The target is a DUF3876 domain-containing protein from Bacteroidales.

Target sequence: MFRTGNGTDHKIVSWLDFSLRDITGRWVSPEGAPGVRIFRNEARKNGGLWLELTYNNPQAVYSRPVKEVFGVRYFDLYGRVEIAYDGEREILLLSDYGEYIREEEPRITENQ

Starting minibinder sequence: SEEEREIQKNLPLVASYLIKEFARFLKPGINIGLAIAFYDKKTDRIIFLVQTDNGELYQFSISAKKFLKIGKELRKALSQ

Here is the predicted structure of the unmutated complex.
């Protein structure tokens, strides 16, 4: 059932070609999945990349290290959650939580 | 070429691994119906085309260098 030509269901996904540096920051799910923050652990030199998942009802926060095995990046939270990044669409993808868009950083030092 | 031969040697193992891992991003109940993977010599990349049971088509790719590295790592893990 492969559609010929430029079928309207054709999605191009760039999930294996990203640097972990590209995914740091804050991410929000348009579908209401828990919020995500990805950051380097500055408490230790070479402490690695960490992911923070924030639930709002009931409120809970989980932090987990980002791991990589056989080219696949993931973290462990009630099973393995895989991490992908579509840099062309600027979408973070988490296998159990869906798509996330980058949240703009708050302006705390500006203005006048 | 030797690189093309090495890619073809690794294609069944690495492609099936990556296709299986990609399926984890699909919604529950949606499965891969058809998948193909091939080496594009012009770009030096392996291209994947995946069609799901509900008719969606996905395309992704990986450089030959990373593809072969994954193959080496998978084979080492399997030999232990």
């Amino acid at each position: 059932m492969f559609r010929t030509g430029n079928g309207t269901d054709h999605k191009i996904v760039s999930w294996l070609d990203f640097s972990l540096r590209d995914i740091t920051g804050r991410w929000v799910s348009p579908e209401g999945a828990p919020g995500v923050r990805i950051f380097r652990n500055e408490a230790r030199k070479n402490g690695g990349l960490w992911l923070e998942l924030t639930y709002n009802n009931p409120q809970a926060v989980y932090s987990r290290p980002v791991k990589e095995v056989f080219g696949v990046r993931y973290f462990d939270l009630y099973g393995r959650v895989e991490i992908a990044y579509d840099g062309e669409r600027e979408i973070l993808l988490l296998s159990d939580y869906g798509e996330y868009i980058r949240e703009e950083e708050p302006r705390i030092t500006e203005n006048q | 070429s030797e690189e093309e031969r090495e890619i073809q040697k690794n294609l069944p193992l690495v492609a099936s691994y990556l296709i299986k891992e990609f399926a984890r991003f699909l919604k529950p109940g949606i499965n891969i119906g058809l998948a193909i993977a091939f080496y594009d010599k012009k770009t030096d990349r392996i291209i994947f085309l995946v069609q799901t049971d509900n008719g969606e088509l996905y395309q992704f790719s990986i450089s030959a260098k990373k593809f072969l590295k994954i193959g080496k790592e998978l084979r080492k893990a399997l030999s232990q």

All structures and binding outcomes here are computed predictions, with no experiment behind them.

Step 1 makes the replacements Y17R and F25Y in the binder's first helix, and the predicted effect on binding is destabilizing. In the starting design, Y17 rests on target F70 and V72, while F25 fills a largely hydrophobic site formed by target W15, E82, I83, A84, L93, L94 and S95. The variant has no reliable bound pose. Added charge or an added hydroxyl may suit these surfaces poorly, and the starting design remains the incumbent.

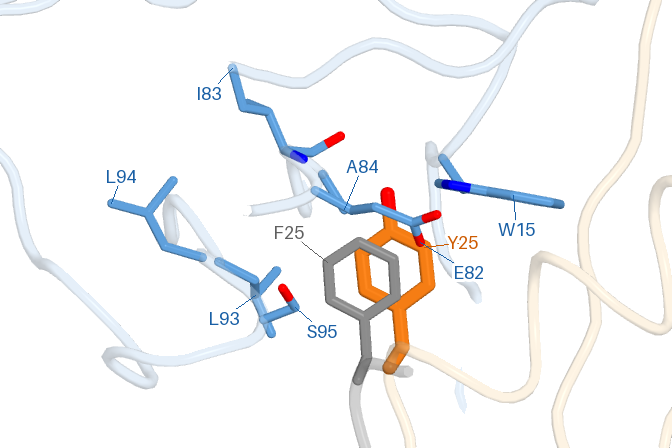
F25Y is shown with target W15, E82, A84 and L93, with the old side chain gray, the new one orange and target residues blue. Each close-up shows one of several predicted models, with close polar atoms joined by dashes; the discussion ignores those that don't recur across predictions.

In step 2, the Y17F and L57A variant is predicted to bind about as strongly as the incumbent. F17 still covers target F70 and V72, suggesting that the ring matters more than the hydroxyl. In the binder's third strand, A57 keeps the backbone pairing with target K11 but not D9, and binder Q59 loses its hydrogen bond to target H10. Neither replacement is kept.

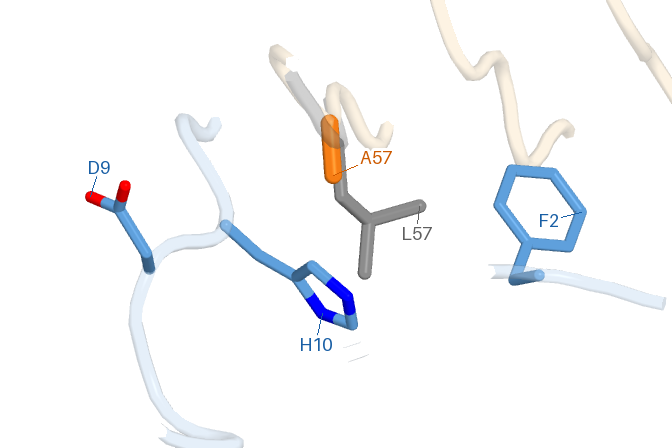
L57A is shown with target F2, D9 and H10.

Step 3 introduces S61V and E73L, with no shift in predicted binding. Binder position 61, in the third strand, only grazes the target, and position 73, in the second helix, lies against target F70 with either side chain. Binder L34 and I36 gain contact with target F2, while binder R45 loses its salt bridge to target D17. Such changes may offset each other, and the incumbent stays.

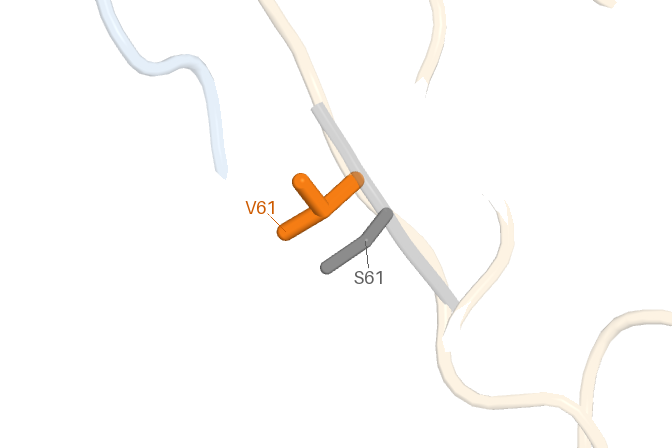
S61V is shown, with no target residue close enough to draw.

Following L18I and L57F in step 4, the target is expected to be bound about as well as by the incumbent. In the binder's first helix, I18 touches target W15 as well as L16. F57 preserves the backbone bonds to target D9 and K11, which do not directly involve its side chain. Binder F25 and F60 lose contact with target L94 and L16, respectively, and the pair is not retained.

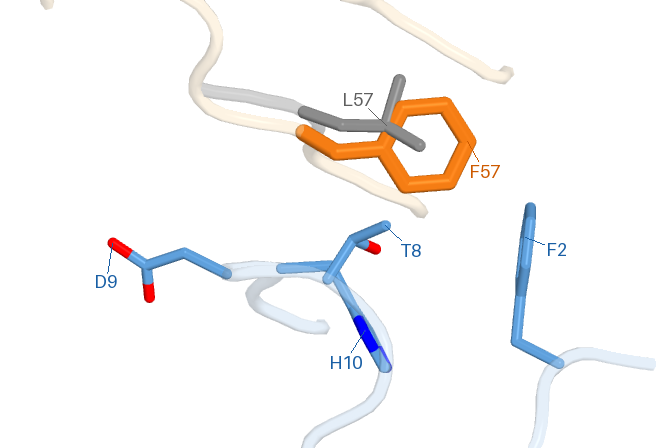
L57F is shown with target F2, T8, D9 and H10.

In the F22G and K66T variant of step 5, predicted recognition of the target is poorer than in the incumbent. Binder F22 ordinarily lies against target W15, and K66 reaches from the second helix to hydrogen bond with the backbone of target L16. No dependable complex emerges. Glycine removes the ring and may loosen the first helix, while threonine lacks lysine's reach, so either could be responsible.

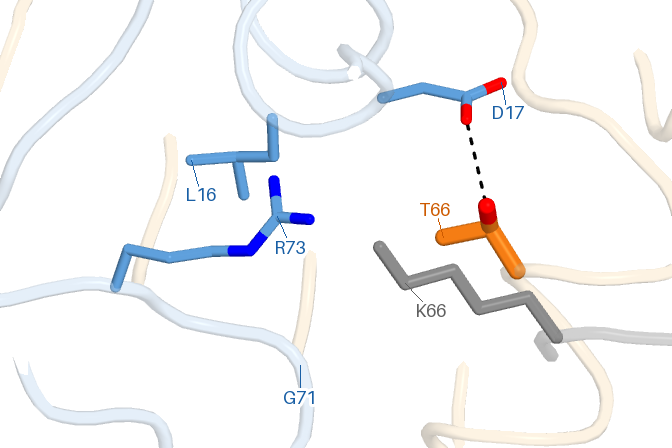
K66T is shown with target L16, D17, G71 and R73.

In step 6, the model indicates that R24K and A77S leave the interface about as strong as before. In the binder's first helix, K24 retains the salt bridge to target E82, though not arginine's hydrogen bond to the backbone of target R80. S77, in the second helix, still touches target F70. Positive charge appears sufficient at position 24 here, but the incumbent is unchanged.

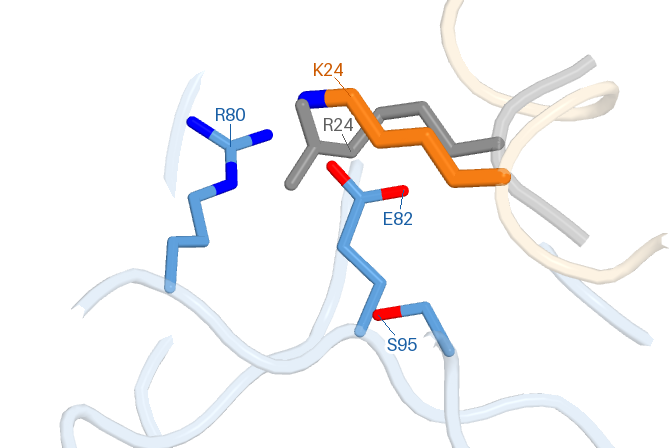
R24K is shown with target R80, E82 and S95.

Step 7 makes the replacements Q51V and L57Y, which are predicted to be neutral for binding. Q51, in the binder's second strand, only brushes target R3, and valine makes no lasting contact. Y57 still touches target H10 and pairs with the backbone of K11. Alanine, phenylalanine and tyrosine all seem tolerated at position 57, consistent with a mainly backbone role. The incumbent stands.

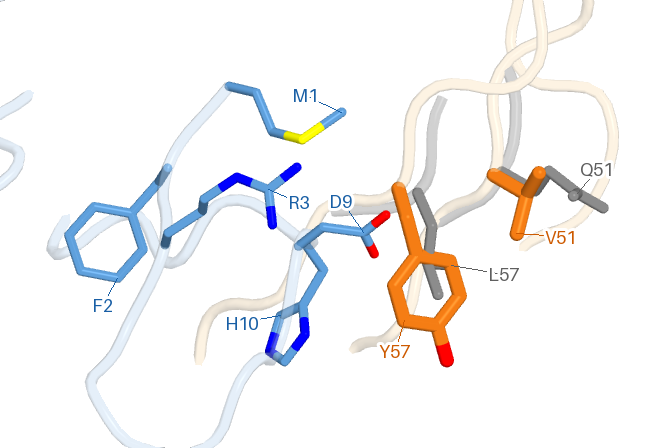
L57Y and Q51V are shown with target F2, R3, D9 and H10.

The E21Y and F25S variant of step 8 appears, in prediction, to bind less strongly than the incumbent. Binder E21, in the first helix, lies against target W15 and V72 and forms a salt bridge with R80, but also sits near the like charge of E82. The variant's placement is uncertain. Serine probably leaves the F25 site underfilled, although the bulky tyrosine could also contribute.

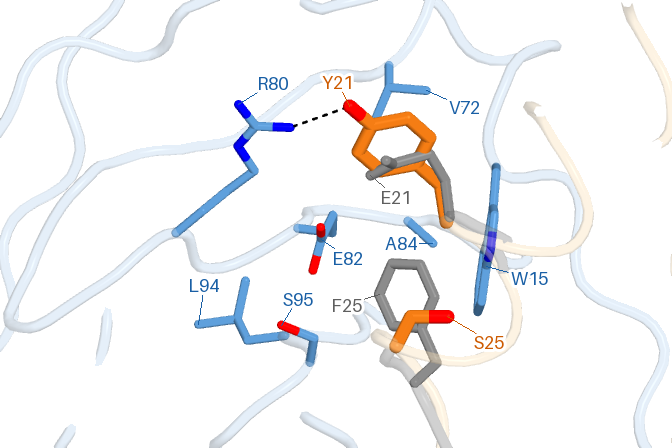
F25S and E21Y are shown with target W15, V72, R80, E82 and L94.

Introducing Y17E and R24F in step 9 brings a decline in predicted binding. Glutamate puts a charge where the binder's ring covered target F70 and V72, and phenylalanine cannot form a salt bridge with target E82. No convincing pose is found. Both replacements discard chemistry that the tolerated Y17F and R24K preserve, which may explain the difference.

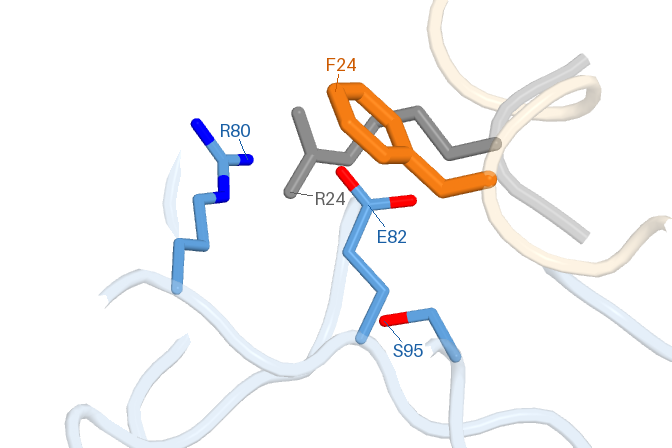
R24F is shown with target R80, E82 and S95.

After F25R and K66N in step 10, the target is expected to be bound worse than by the incumbent. Arginine brings a charge to the site lined by target I83, A84 and L93, and asparagine may be too short to reach the backbone of target L16. The binding geometry is unresolved, so both explanations are tentative.

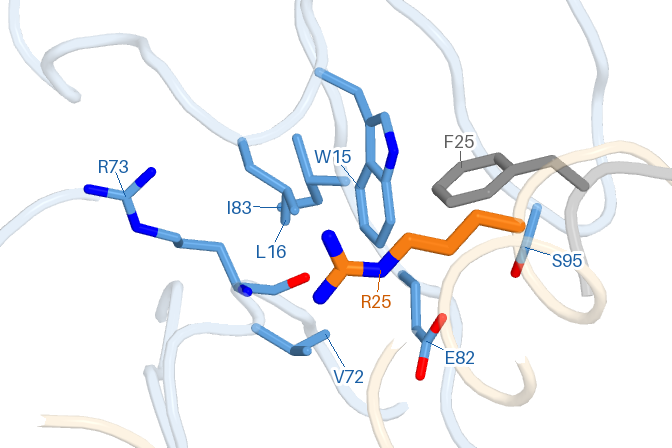
F25R is laid onto the earlier design's pose, with target W15, L16, V72, E82 and I83.

With F25V and I62M in step 11, predicted recognition is poorer than in the incumbent. Valine is hydrophobic but much smaller than the binder's F25, and methionine replaces a branched third-strand residue that touches target L16. The model cannot place this variant reliably. Hydrophobicity alone may be insufficient at position 25, though the effect of I62M is not separable.

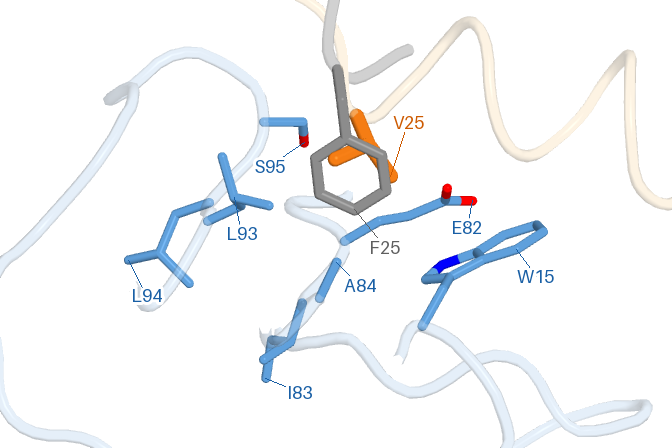
F25V is shown with target W15, E82, A84 and L93.

In step 12, the model has L18M and R24Q weakening the interface. Methionine alters the binder's hydrophobic contact with target L16, and glutamine removes the charge that pairs with target E82. No well-defined complex results. Given that lysine is tolerated at position 24, the lost charge is a plausible cause. The starting design is still the incumbent.

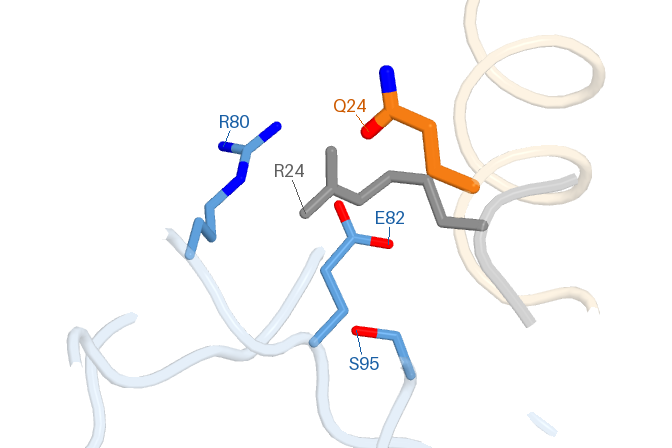
R24Q is laid onto the earlier design's pose, with target R80, E82 and S95.

Step 13 makes the replacements E21M and L57E, and the predicted effect on binding is strongly stabilizing. M21 lies against target V72 and E82, giving up the salt bridge to R80 but removing the like-charge encounter with E82. E57 hydrogen bonds to the backbone of target R3, and its own backbone now pairs with target D9 and H10 instead of D9 and K11, despite the nearby negative charge of D9.

Elsewhere, binder F22 gains contact with target I12 and binder R24 gains a salt bridge to target D96, while binder E56 loses its bridge to target K11. Relieved repulsion and a shifted strand pairing may both help, but neither replacement is tested alone. This variant becomes the incumbent.

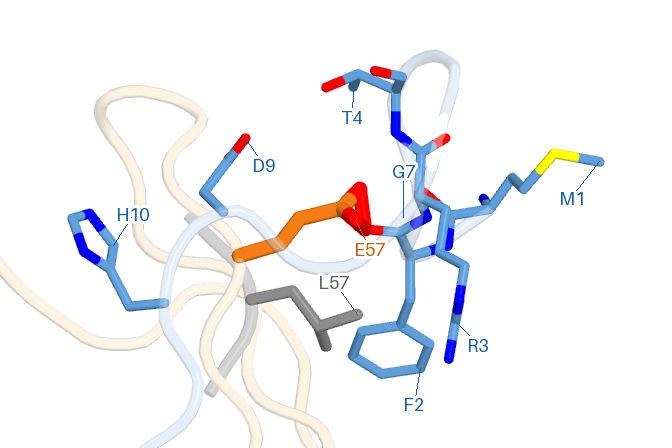
L57E is shown with target F2, R3, T4, D9 and H10.

In step 14, the I36S and F60Y variant is predicted to bind more strongly than the new incumbent. In the binder's first strand, S36 largely gives up isoleucine's contact with target F2. In the third strand, Y60 lies against target W15 just as phenylalanine does. These contacts do not explain the gain. Both replacements are carried forward into the incumbent.

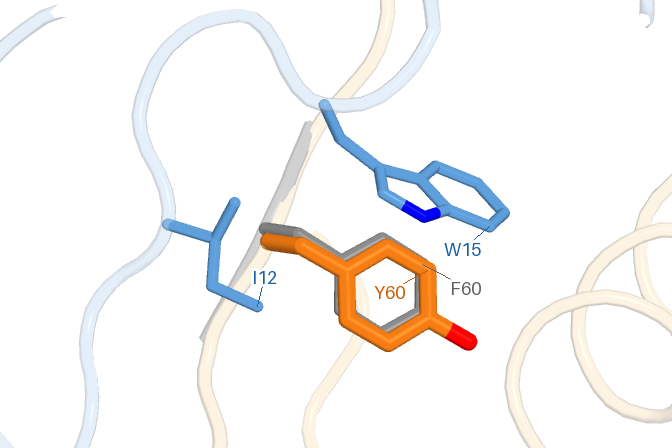
F60Y is shown with target I12 and W15.

Introducing Q59I and A77V in step 15 produces a large decline in predicted binding. The backbone of binder Q59 pairs with target H10 and I12, whereas I59 keeps only I12, and binder E57 also loses its backbone bond to H10. V77 still touches target F70, but binder K66 no longer hydrogen bonds to target G71. Frayed strand pairing is a likely contributor, and the pair is rejected.

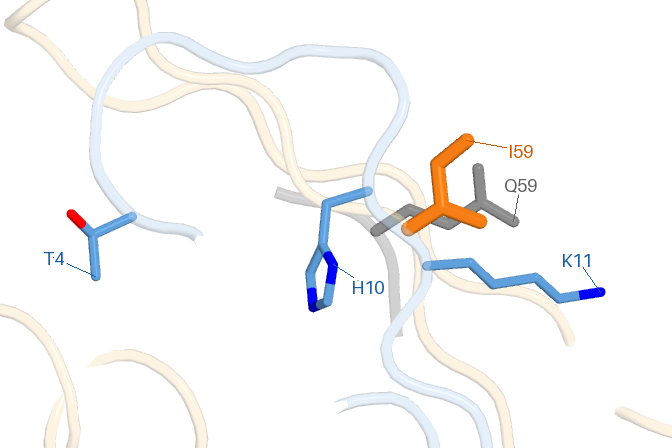
Q59I is shown with target T4, H10 and K11.

Following Y17S and F25L in step 16, the target is expected to be bound far worse than by the incumbent. There, binder Y17 both covers target F70 and V72 and hydrogen bonds to the F70 backbone. Serine offers neither the ring nor the reach, and leucine may fill the F25 site less well than a flat ring. The variant yields no trustworthy pose and is dropped.

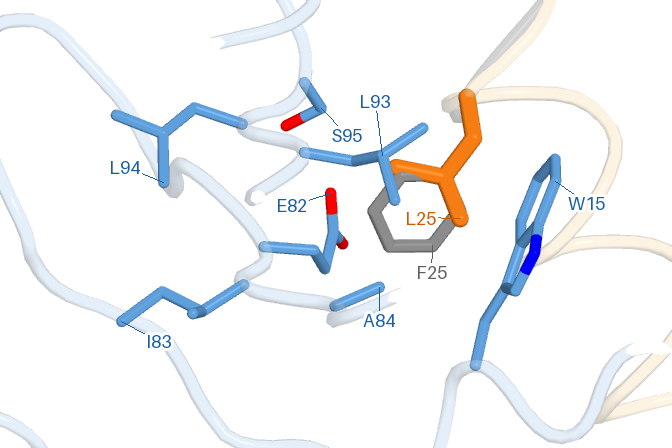
F25L is shown with target W15, E82, A84 and L93.

In the Y60F and I70V variant of step 17, predicted recognition is poorer than in the incumbent. Binder F60 retains contact with target W15, while the shorter V70, in the second helix, touches target F70 but no longer G71. Binder E56 also loses its hold on target H10. The result is consistent with a benefit from tyrosine at position 60, but I70V could account for it. The incumbent is retained.

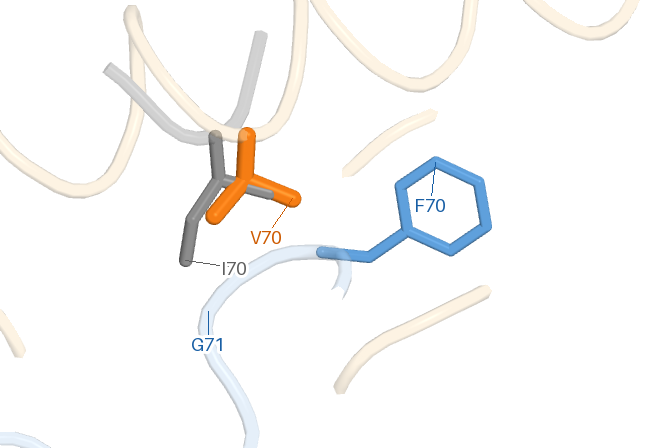
I70V is shown with target F70 and G71.

In step 18, the model indicates that R24Q and L34T greatly weaken the interface. Binder Q24 still touches target E82 but lacks the salt bridges to E82 and D96 and the hydrogen bond to the R80 backbone. T34, in the binder's first strand, loses leucine's contact with target F2. A need for positive charge again fits, although the lost hydrophobic contact may matter too. Neither replacement is kept.

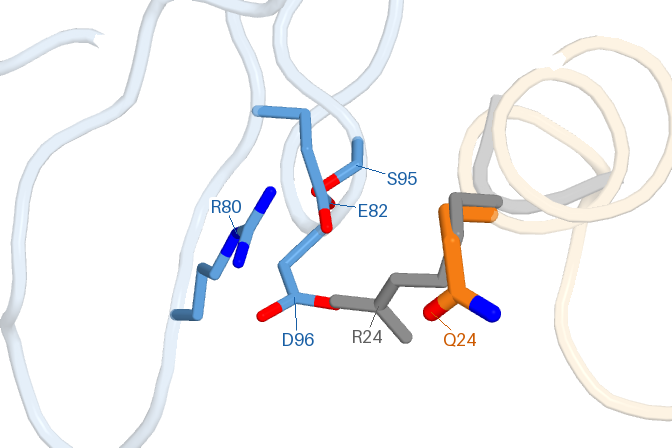
R24Q is shown with target R80, E82, S95 and D96.

Step 19 makes the replacements L34I and Q59L, which are predicted to be strongly destabilizing for binding. I34 loses contact with target F2, and the binder shifts on the target. L59 touches target I12, but its backbone pairs with V13 instead of H10 and I12, and binder F22 loses contact with target I12. As with Q59I, a hydrophobic residue here accompanies disturbed strand pairing, a possible cause of the decline. The incumbent stays.

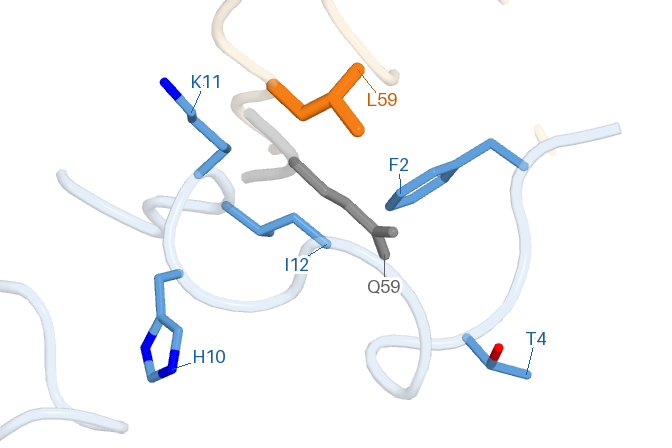
Q59L is shown with target F2, H10, K11 and I12.

The best design overall is that of step 14, carrying E21M, I36S, L57E and F60Y. Its modelled interface is confident, and it is predicted to bind far better than the starting design.

Final sequence: SEEEREIQKNLPLVASYLIKMFARFLKPGINIGLASAFYDKKTDRIIFLVQTDNGEEYQYSISAKKFLKIGKELRKALSQ

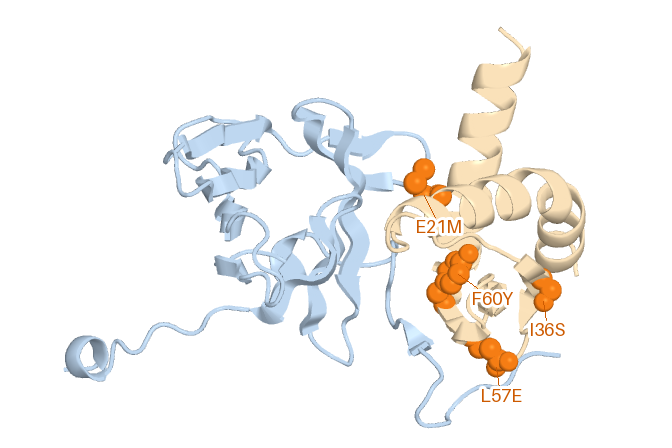
The final complex is shown with the target pale blue, the binder pale orange and the side chains that differ from the start as orange spheres.

The predictions favor a binder whose first helix presents an aromatic ring at position 17 to target F70 and V72, and phenylalanine at 25 to the site around target I83, A84, L93 and L94. Position 24 appears to need a positive charge, with arginine reaching both target E82 and D96. Methionine at 21, beside target V72 and E82, is favored together with glutamate at 57. Because all replacements come in pairs, these individual preferences are inferences.

In the binder's sheet, the predictions favor E57 and Q59 pairing through their backbones with target H10 and I12, tyrosine at 60 against target W15 (introduced together with serine at 36), and leucine at 34 against target F2. They also support keeping F22 against target I12 and W15, and the second helix's K66 and I70 at the target loops bearing L16 and F70. The changes to avoid, on these predictions, are small or charged residues at 17, any of the tested substitutes for F25, loss of charge at 24, hydrophobic residues at 59, beta-branched residues at 34 and shorter side chains at 66.